# Nanobody design against a Comamonadaceae excisionase

The surface covered by the starting nanobody was centred on a loop of its target, an excisionase from Comamonadaceae, where a glycine and exposed hydrophobic side chains lay beside acidic ones. All structures here were modelled, and every binding outcome was a prediction from those models, not a measurement.

Target sequence: MDAGALMRSRVAARFRGDERVIVVNAARFVTVELAGTITGLGSNAVRKRIERGIWLEDVHWRRAHDGRIWIDMKAVERWIEQSP

Starting nanobody: EVQLVESGGGLVQAGGSLRLSCAASGFTISNSHLYWYRQAPGKEREWVAAINTRNYEFYADSVKGRFTISRDNSKNTVYLQMNSLKPEDTAVYYCNVKRIYPDGGSPRYWGQGTQVTVSS

Backbone model:
């Protein structure tokens, strides 16, 4: 994911009364921890889906050069939509 | 030891079909995630299709509805049925296996590839 895509997902501030509301567009590729938060599964359940091959390398996730796993949230969404 | 041998590639006209085979030896494919990738000249290798150990099938958007991955555990072979072929499908096709070991650290193995050429 290039820096331009992250900048296009920029943060905007809005106000509702005295409260500051920050609006963020979701990135397509996220860490395991953030995927756990977005899906509501928690990071341990995401790791188990990877371990068990429910989510496959190059299909739902990829490994960066430093060994970090990035989850493709578009692929995860399609997986949820197609599950029986 | 572990070997993957692709076959079934060739020259075909646009709109035609081919069936690729990948015969595995040195292990049984039943406990493996099975993948097809392709690489066109001057391009990065890209994932095409996958089938997991529970026979769930996954496809890249560019081939969905045209290609079908399958496996035959009795023949220790994975297949890619390619229909409605287009010139942009021209590439070397590779099968890939990720074996699942109980301890989790499963290596990936690659075949040498088979050429698919789709003429217009």
């Amino acid at each position: 994911m290039d820096a331009g895509a992250l900048m296009r997902s920029r943060v905007a501030a809005r106000f509702r009364g005295d409260e500051r509301v920050i609006v963020v567009n979701a990135a397509r590729f996220v860490t395991v921890e953030l995927a756990g938060t977005i899906t509501g599964l928690g990071s341990n359940a995401v790791r188990k889906r990877i371990e068990r091959g429910i989510w496959l390398e190059d299909v739902h996730w990829r490994r960066a050069h430093d060994g970090r796993i990035w989850i493709d949230m578009k692929a995860v969404e399609r997986w949820i939509e197609q599950s029986p | 030891e572990v070997q993957l041998v692709e076959s079934g590639g060739g020259l075909v006209q646009a709109g035609g079909s081919l069936r690729l085979s990948c015969a595995a030896s040195g292990f049984t494919i039943s406990n493996s995630h099975l993948y097809w990738y392709r690489q066109a000249p001057g391009k990065e290798r890209e994932w095409v299709a996958a089938i997991n150990t529970r026979n769930y099938e996954f496809y890249a958007d560019s081939v969905k509805g045209r290609f079908t991955i399958s496996r035959d555990n009795s023949k220790n072979t994975v297949y890619l049925q390619m229909n409605s072929l287009k010139p942009e499908d021209t590439a070397v096709y590779y099968c890939n296996v990720k074996r699942i070991y109980p301890d989790g650290g499963s290596p990936r193995y690659w075949g040498q590839g088979t050429q698919v050429t789709v003429s217009s």

Residues are numbered sequentially along each chain, without an antibody numbering scheme. The binder's H33, N52 and F58 gathered around target L56, while its Y35, Y37, K98 and R108 met target E57 and D58. Each mutant carried one change to the binder and was compared with the working design, the best up to that point.

## 1. Y35K

Y35K, in CDR1, gave a predicted loss. The tyrosine had hydrogen-bonded to the backbone of target E57, whereas the lysine mutant could not be placed reliably on the target. A positive charge might seem suited to this acidic stretch, but a flexible lysine probably made a poor substitute for a rigid ring holding its hydrogen-bond donor in place.

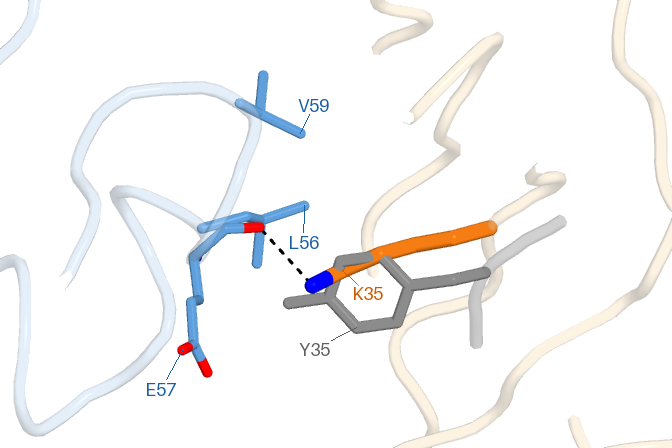
Y35K beside target L56, E57 and V59, with the old side chain gray, the new one orange and target residues blue. Dashes in these pictures mark polar contacts in a single prediction; a bond that most other predictions lack is treated as absent in the text.

## 2. N52T

The predicted effect of N52T, in CDR2, was negative. Asparagine had lain against target L56 and hydrogen-bonded to the backbone of target G53. With threonine, no dependable binding arrangement emerged. Its shorter, branched side chain may have been unable to reach the backbone as the amide had.

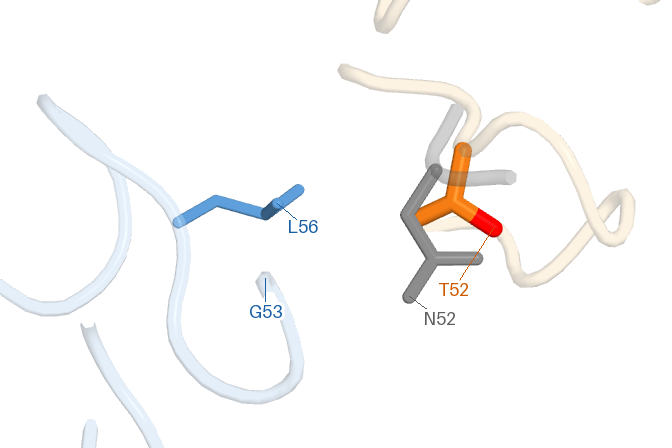
N52T with target G53 and L56.

## 3. N52Y

Putting tyrosine at the same position, N52Y, was expected to hurt. The model left the complex uncertain, so no new contacts could be read. A large ring plausibly did not fit where the compact amide had met target G53 and L56.

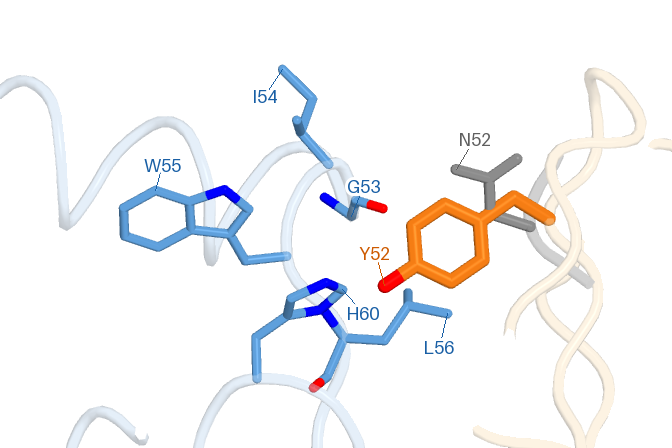
N52Y laid onto the earlier design's pose, with target G53, I54, W55, L56 and H60.

## 4. Y35W

Y35W brought a predicted gain. Tryptophan kept the hydrogen bond to the backbone of target E57 and added packing against target L56. An indole offers both an NH donor and a broad nonpolar face, which probably suited a spot where exposed backbone adjoined a leucine. This mutant became the working design.

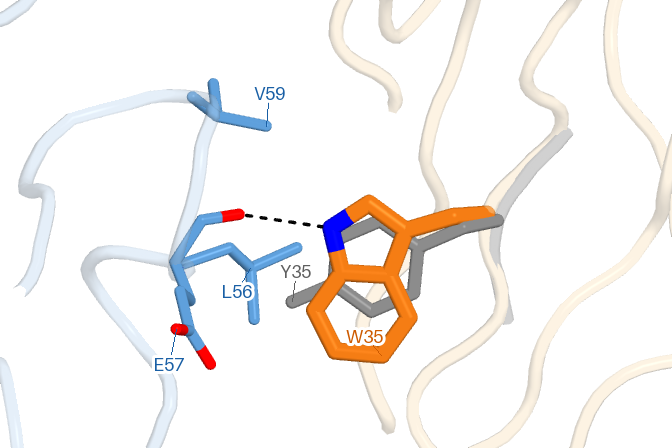
Y35W with target L56, E57 and V59.

## 5. N55D

N55D, in CDR2, left predicted binding about the same. Neither asparagine nor aspartate touched the target consistently, so the added negative charge apparently had nothing to act on.

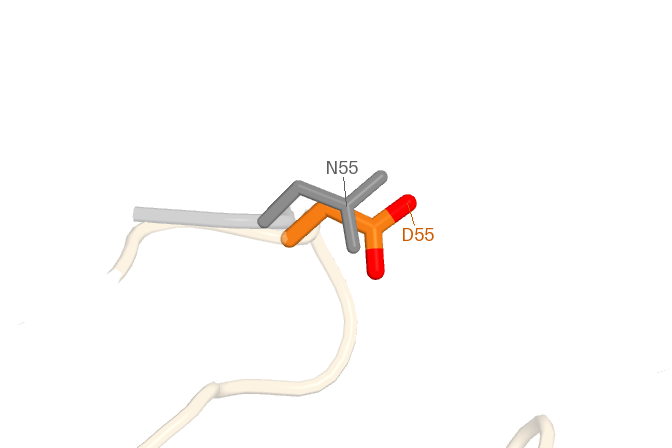
N55D, with no target residue close enough to be drawn.

## 6. I100L

In CDR3, I100L was expected to make little difference. Isoleucine had made no lasting contact, and leucine only grazed target E51. A passing touch between a hydrocarbon and an acidic side chain presumably offered little.

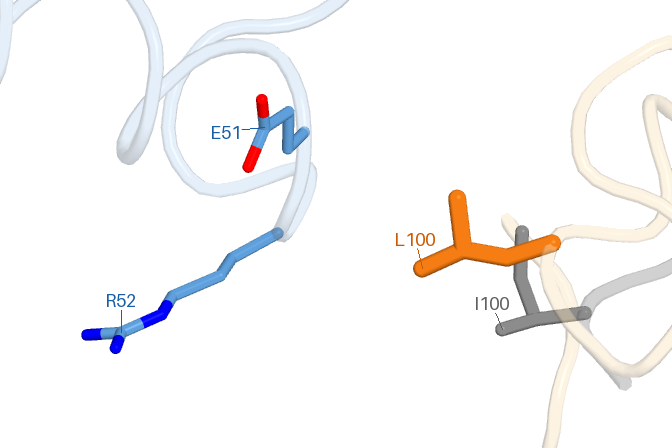
I100L near target E51 and R52.

## 7. N52F

N52F produced a large predicted loss. The asparagine's contacts with target G53 and L56 gave way to a complex that could not be modelled with confidence. Phenylalanine adds bulk and cannot hydrogen-bond through its side chain. Together with the threonine and tyrosine results, this suggested that the site needed the amide's particular size and reach.

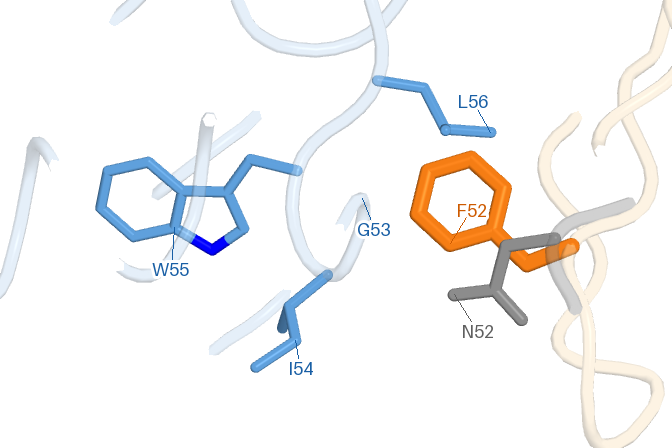
N52F laid onto the earlier design's pose, with target G53, I54, W55 and L56.

## 8. H33Y

For H33Y, in CDR1, the predicted effect was negative. Histidine had rested against target G53 and L56. Tyrosine kept those contacts, extended to target R52, and hydrogen-bonded to the backbone of both R52 and G53. The richer contacts did not explain the loss, though accommodating the larger ring may have carried a cost.

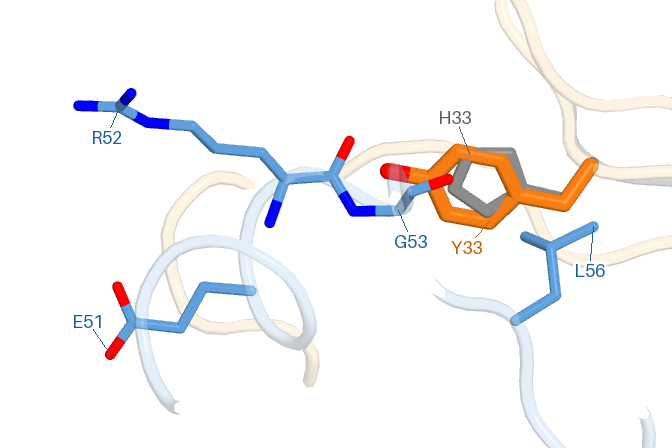
H33Y with target E51, R52, G53 and L56.

## 9. R54S

The CDR2 change R54S was predicted to be neutral. The binder's arginine had leaned on target I54, and serine made no persistent contact in its place. That packing therefore seemed dispensable.

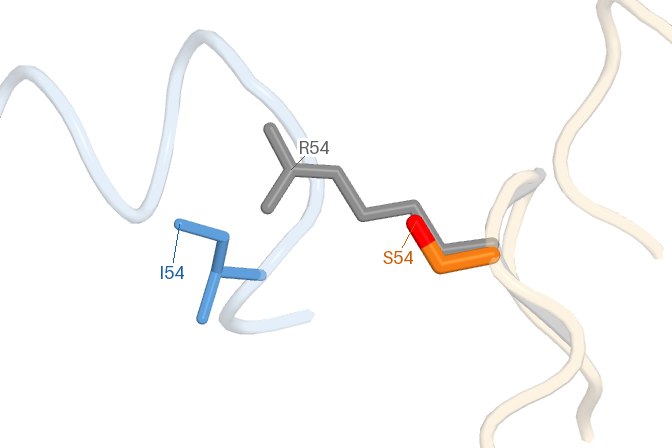
Binder change R54S beside target I54.

## 10. F58Y

F58Y, in CDR2, yielded no clear predicted gain or loss. Both rings nestled against target L56, V59, H60 and W79, although the mutant lost the hydrogen bond from binder N52 to the backbone of target G53. This largely hydrophobic patch appeared to tolerate a hydroxyl without rewarding it.

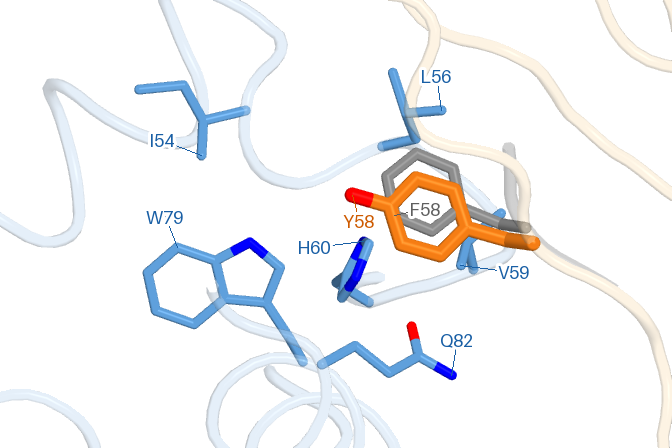
F58Y with target I54, L56, V59, H60, W79 and Q82.

## 11. N52T

N52T, now made alongside binder W35, was expected to hurt badly. Again no trustworthy arrangement replaced the one in which asparagine met target G53 and L56. The tryptophan evidently could not compensate for losing the amide.

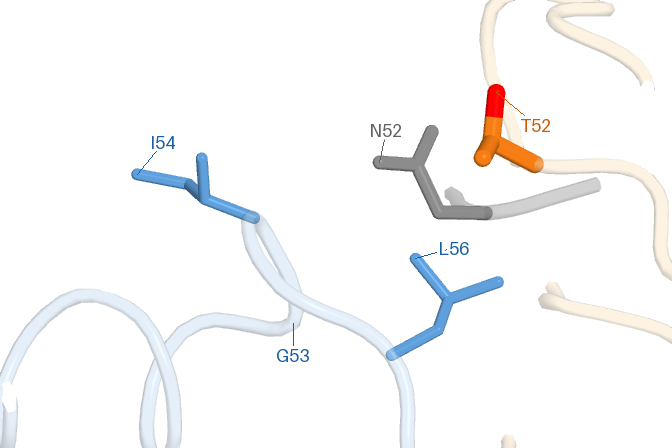
N52T with target G53, I54 and L56.

## 12. Y56F

Predicted binding was essentially unchanged by Y56F, in CDR2. The binder's tyrosine had only brushed target W79, and phenylalanine had no regular partner. The hydroxyl probably contributed little at this edge of the interface.

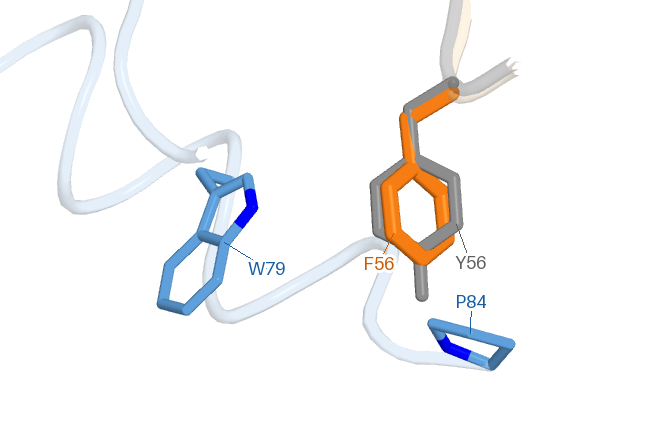
Y56F near target W79 and P84.

## 13. I51F

I51F, also in CDR2, had no appreciable predicted effect. Old and new side chains alike made only marginal contact with target L56, so the extra bulk added no real packing. The hydrogen bond from binder N52 to target G53 disappeared, as it had with F58Y, suggesting that this exact bond was not the sole reason asparagine mattered.

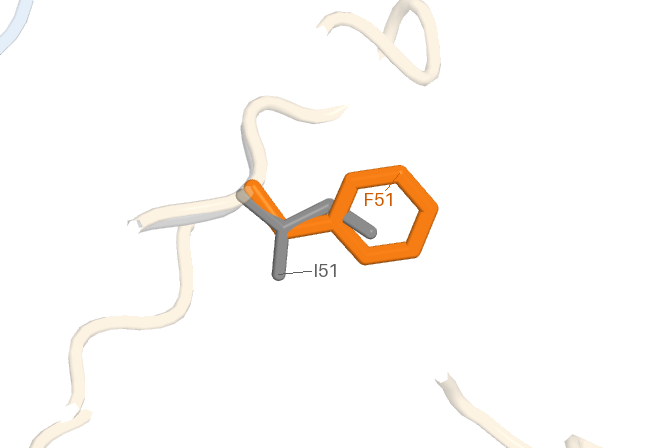
I51F, with no target residue near enough to be shown.

## 14. F58L

F58L led to a predicted loss. Leucine still reached target L56, V59 and H60, but no longer W79. Since phenylalanine and tyrosine both spanned the whole patch and fared alike, the reach of an aromatic ring probably counted for more than hydrophobicity alone.

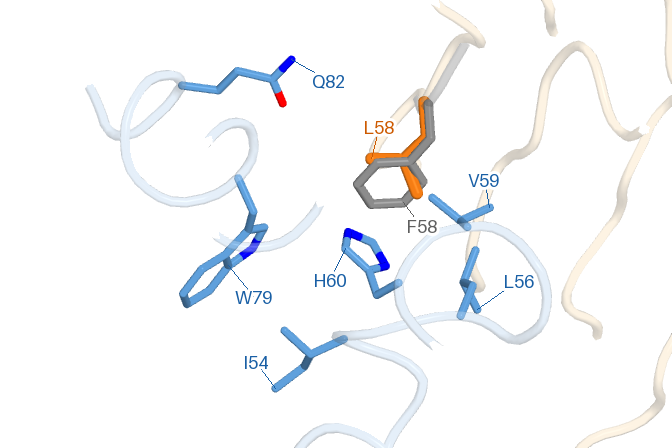
F58L with target I54, L56, V59, H60, W79 and Q82.

## 15. A50S

A50S, in CDR2, was expected to hurt. Serine, like alanine, only skimmed target L56 and V59, so the contacts offered no direct explanation. One possibility was that a hydroxyl beside these nonpolar residues gave up water without finding a new partner.

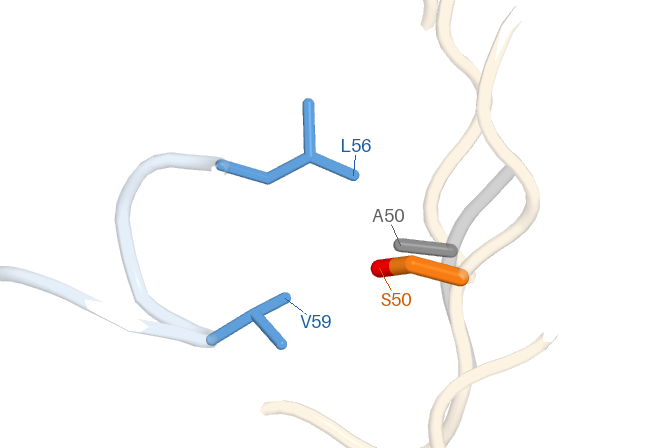
A50S with target L56 and V59.

## 16. H33Q

H33Q gave a large predicted gain. Glutamine lay against target G53 and L56 just as histidine had, and the differences appeared among its neighbours. Binder W35 gained packing on target E57, while binder N52 moved its backbone hydrogen bond from target G53 to I54 and also packed against I54. A slim, flexible side chain may have let the surrounding residues settle better than a histidine or tyrosine ring allowed. This mutant, carrying Y35W and H33Q, became the working design.

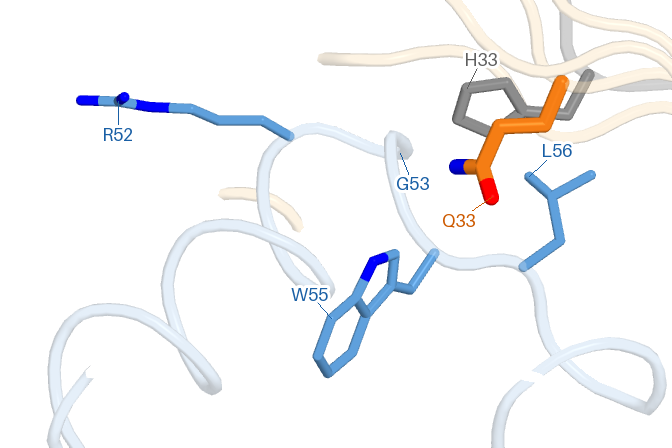
H33Q with target R52, G53, W55 and L56.

## 17. A50P

The predicted effect of A50P was strongly negative. Proline pressed on target L56, where alanine had only lightly touched L56 and V59, and the interface shifted around it. Binder Q33 gained a hydrogen bond to the backbone of target G53, binder W35 met target V59, and binder K98 formed a salt bridge with target E57.

However, binder W35 lost both its hydrogen bond and its packing with target E57, and binder Y37 stopped packing on target D58. Proline lacks a backbone NH and may have distorted the strand. With serine also disfavoured, this position seemed to need a small, nonpolar residue with an ordinary backbone.

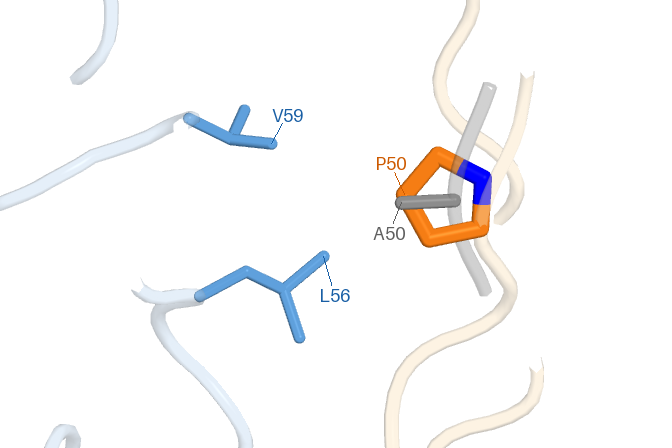
A50P with target L56 and V59.

## 18. Y56I

Y56I was expected neither to help nor to hurt. The binder's tyrosine had by then been just touching target P84, and isoleucine packed against target W79 instead. As with phenylalanine, altering this peripheral side chain seemed to matter little.

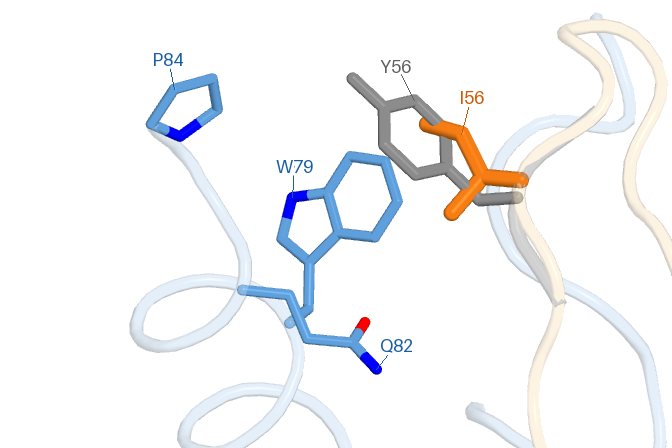
Y56I with target W79, Q82 and P84.

## What the predictions favoured

The best design overall was mutant 16, which carried Y35W and H33Q. It showed a large predicted gain over the start, with moderate confidence in its modelled interface.

Final nanobody: EVQLVESGGGLVQAGGSLRLSCAASGFTISNSQLWWYRQAPGKEREWVAAINTRNYEFYADSVKGRFTISRDNSKNTVYLQMNSLKPEDTAVYYCNVKRIYPDGGSPRYWGQGTQVTVSS

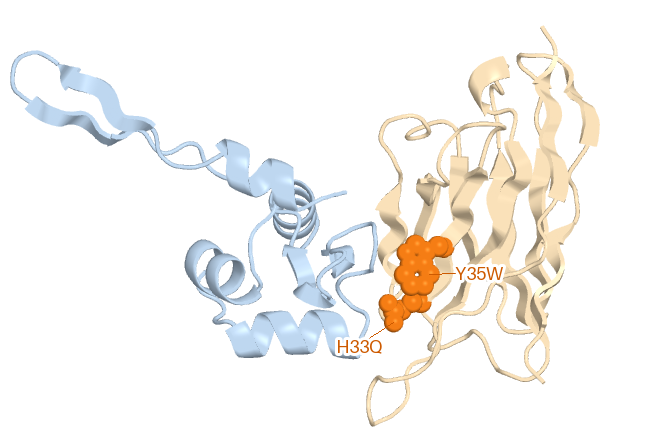
The whole final complex, with the target pale blue, the binder pale orange and the side chains that differ from the start as orange spheres.

The predictions favoured a binder that surrounded target L56 and hydrogen-bonded to the exposed backbone on either side. In the binder, that meant a flexible glutamine at 33, a tryptophan at 35 to combine packing with a bond to the backbone of target E57, and an asparagine at 52 to meet target I54. Position 50 did best as alanine, and position 58 needed phenylalanine or tyrosine to span target L56, V59, H60 and W79.

Other contacts in the final model went untested. Binder Y37 and W47 engaged target D58, and binder T53 hydrogen-bonded to the backbone of target R52 and G53. Salt bridges joined binder R108 to target E57 and D58, and binder D61 to target R78, although binder K64 put a like charge near that arginine.

Binder positions 51, 54, 55, 56 and 100 tolerated the changes tried but offered no predicted gain. The predictions argued against tyrosine at 33, lysine at 35, serine or proline at 50, threonine or an aromatic ring at 52, and leucine at 58. They favoured side chains that fitted around the central loop over those that merely added contacts.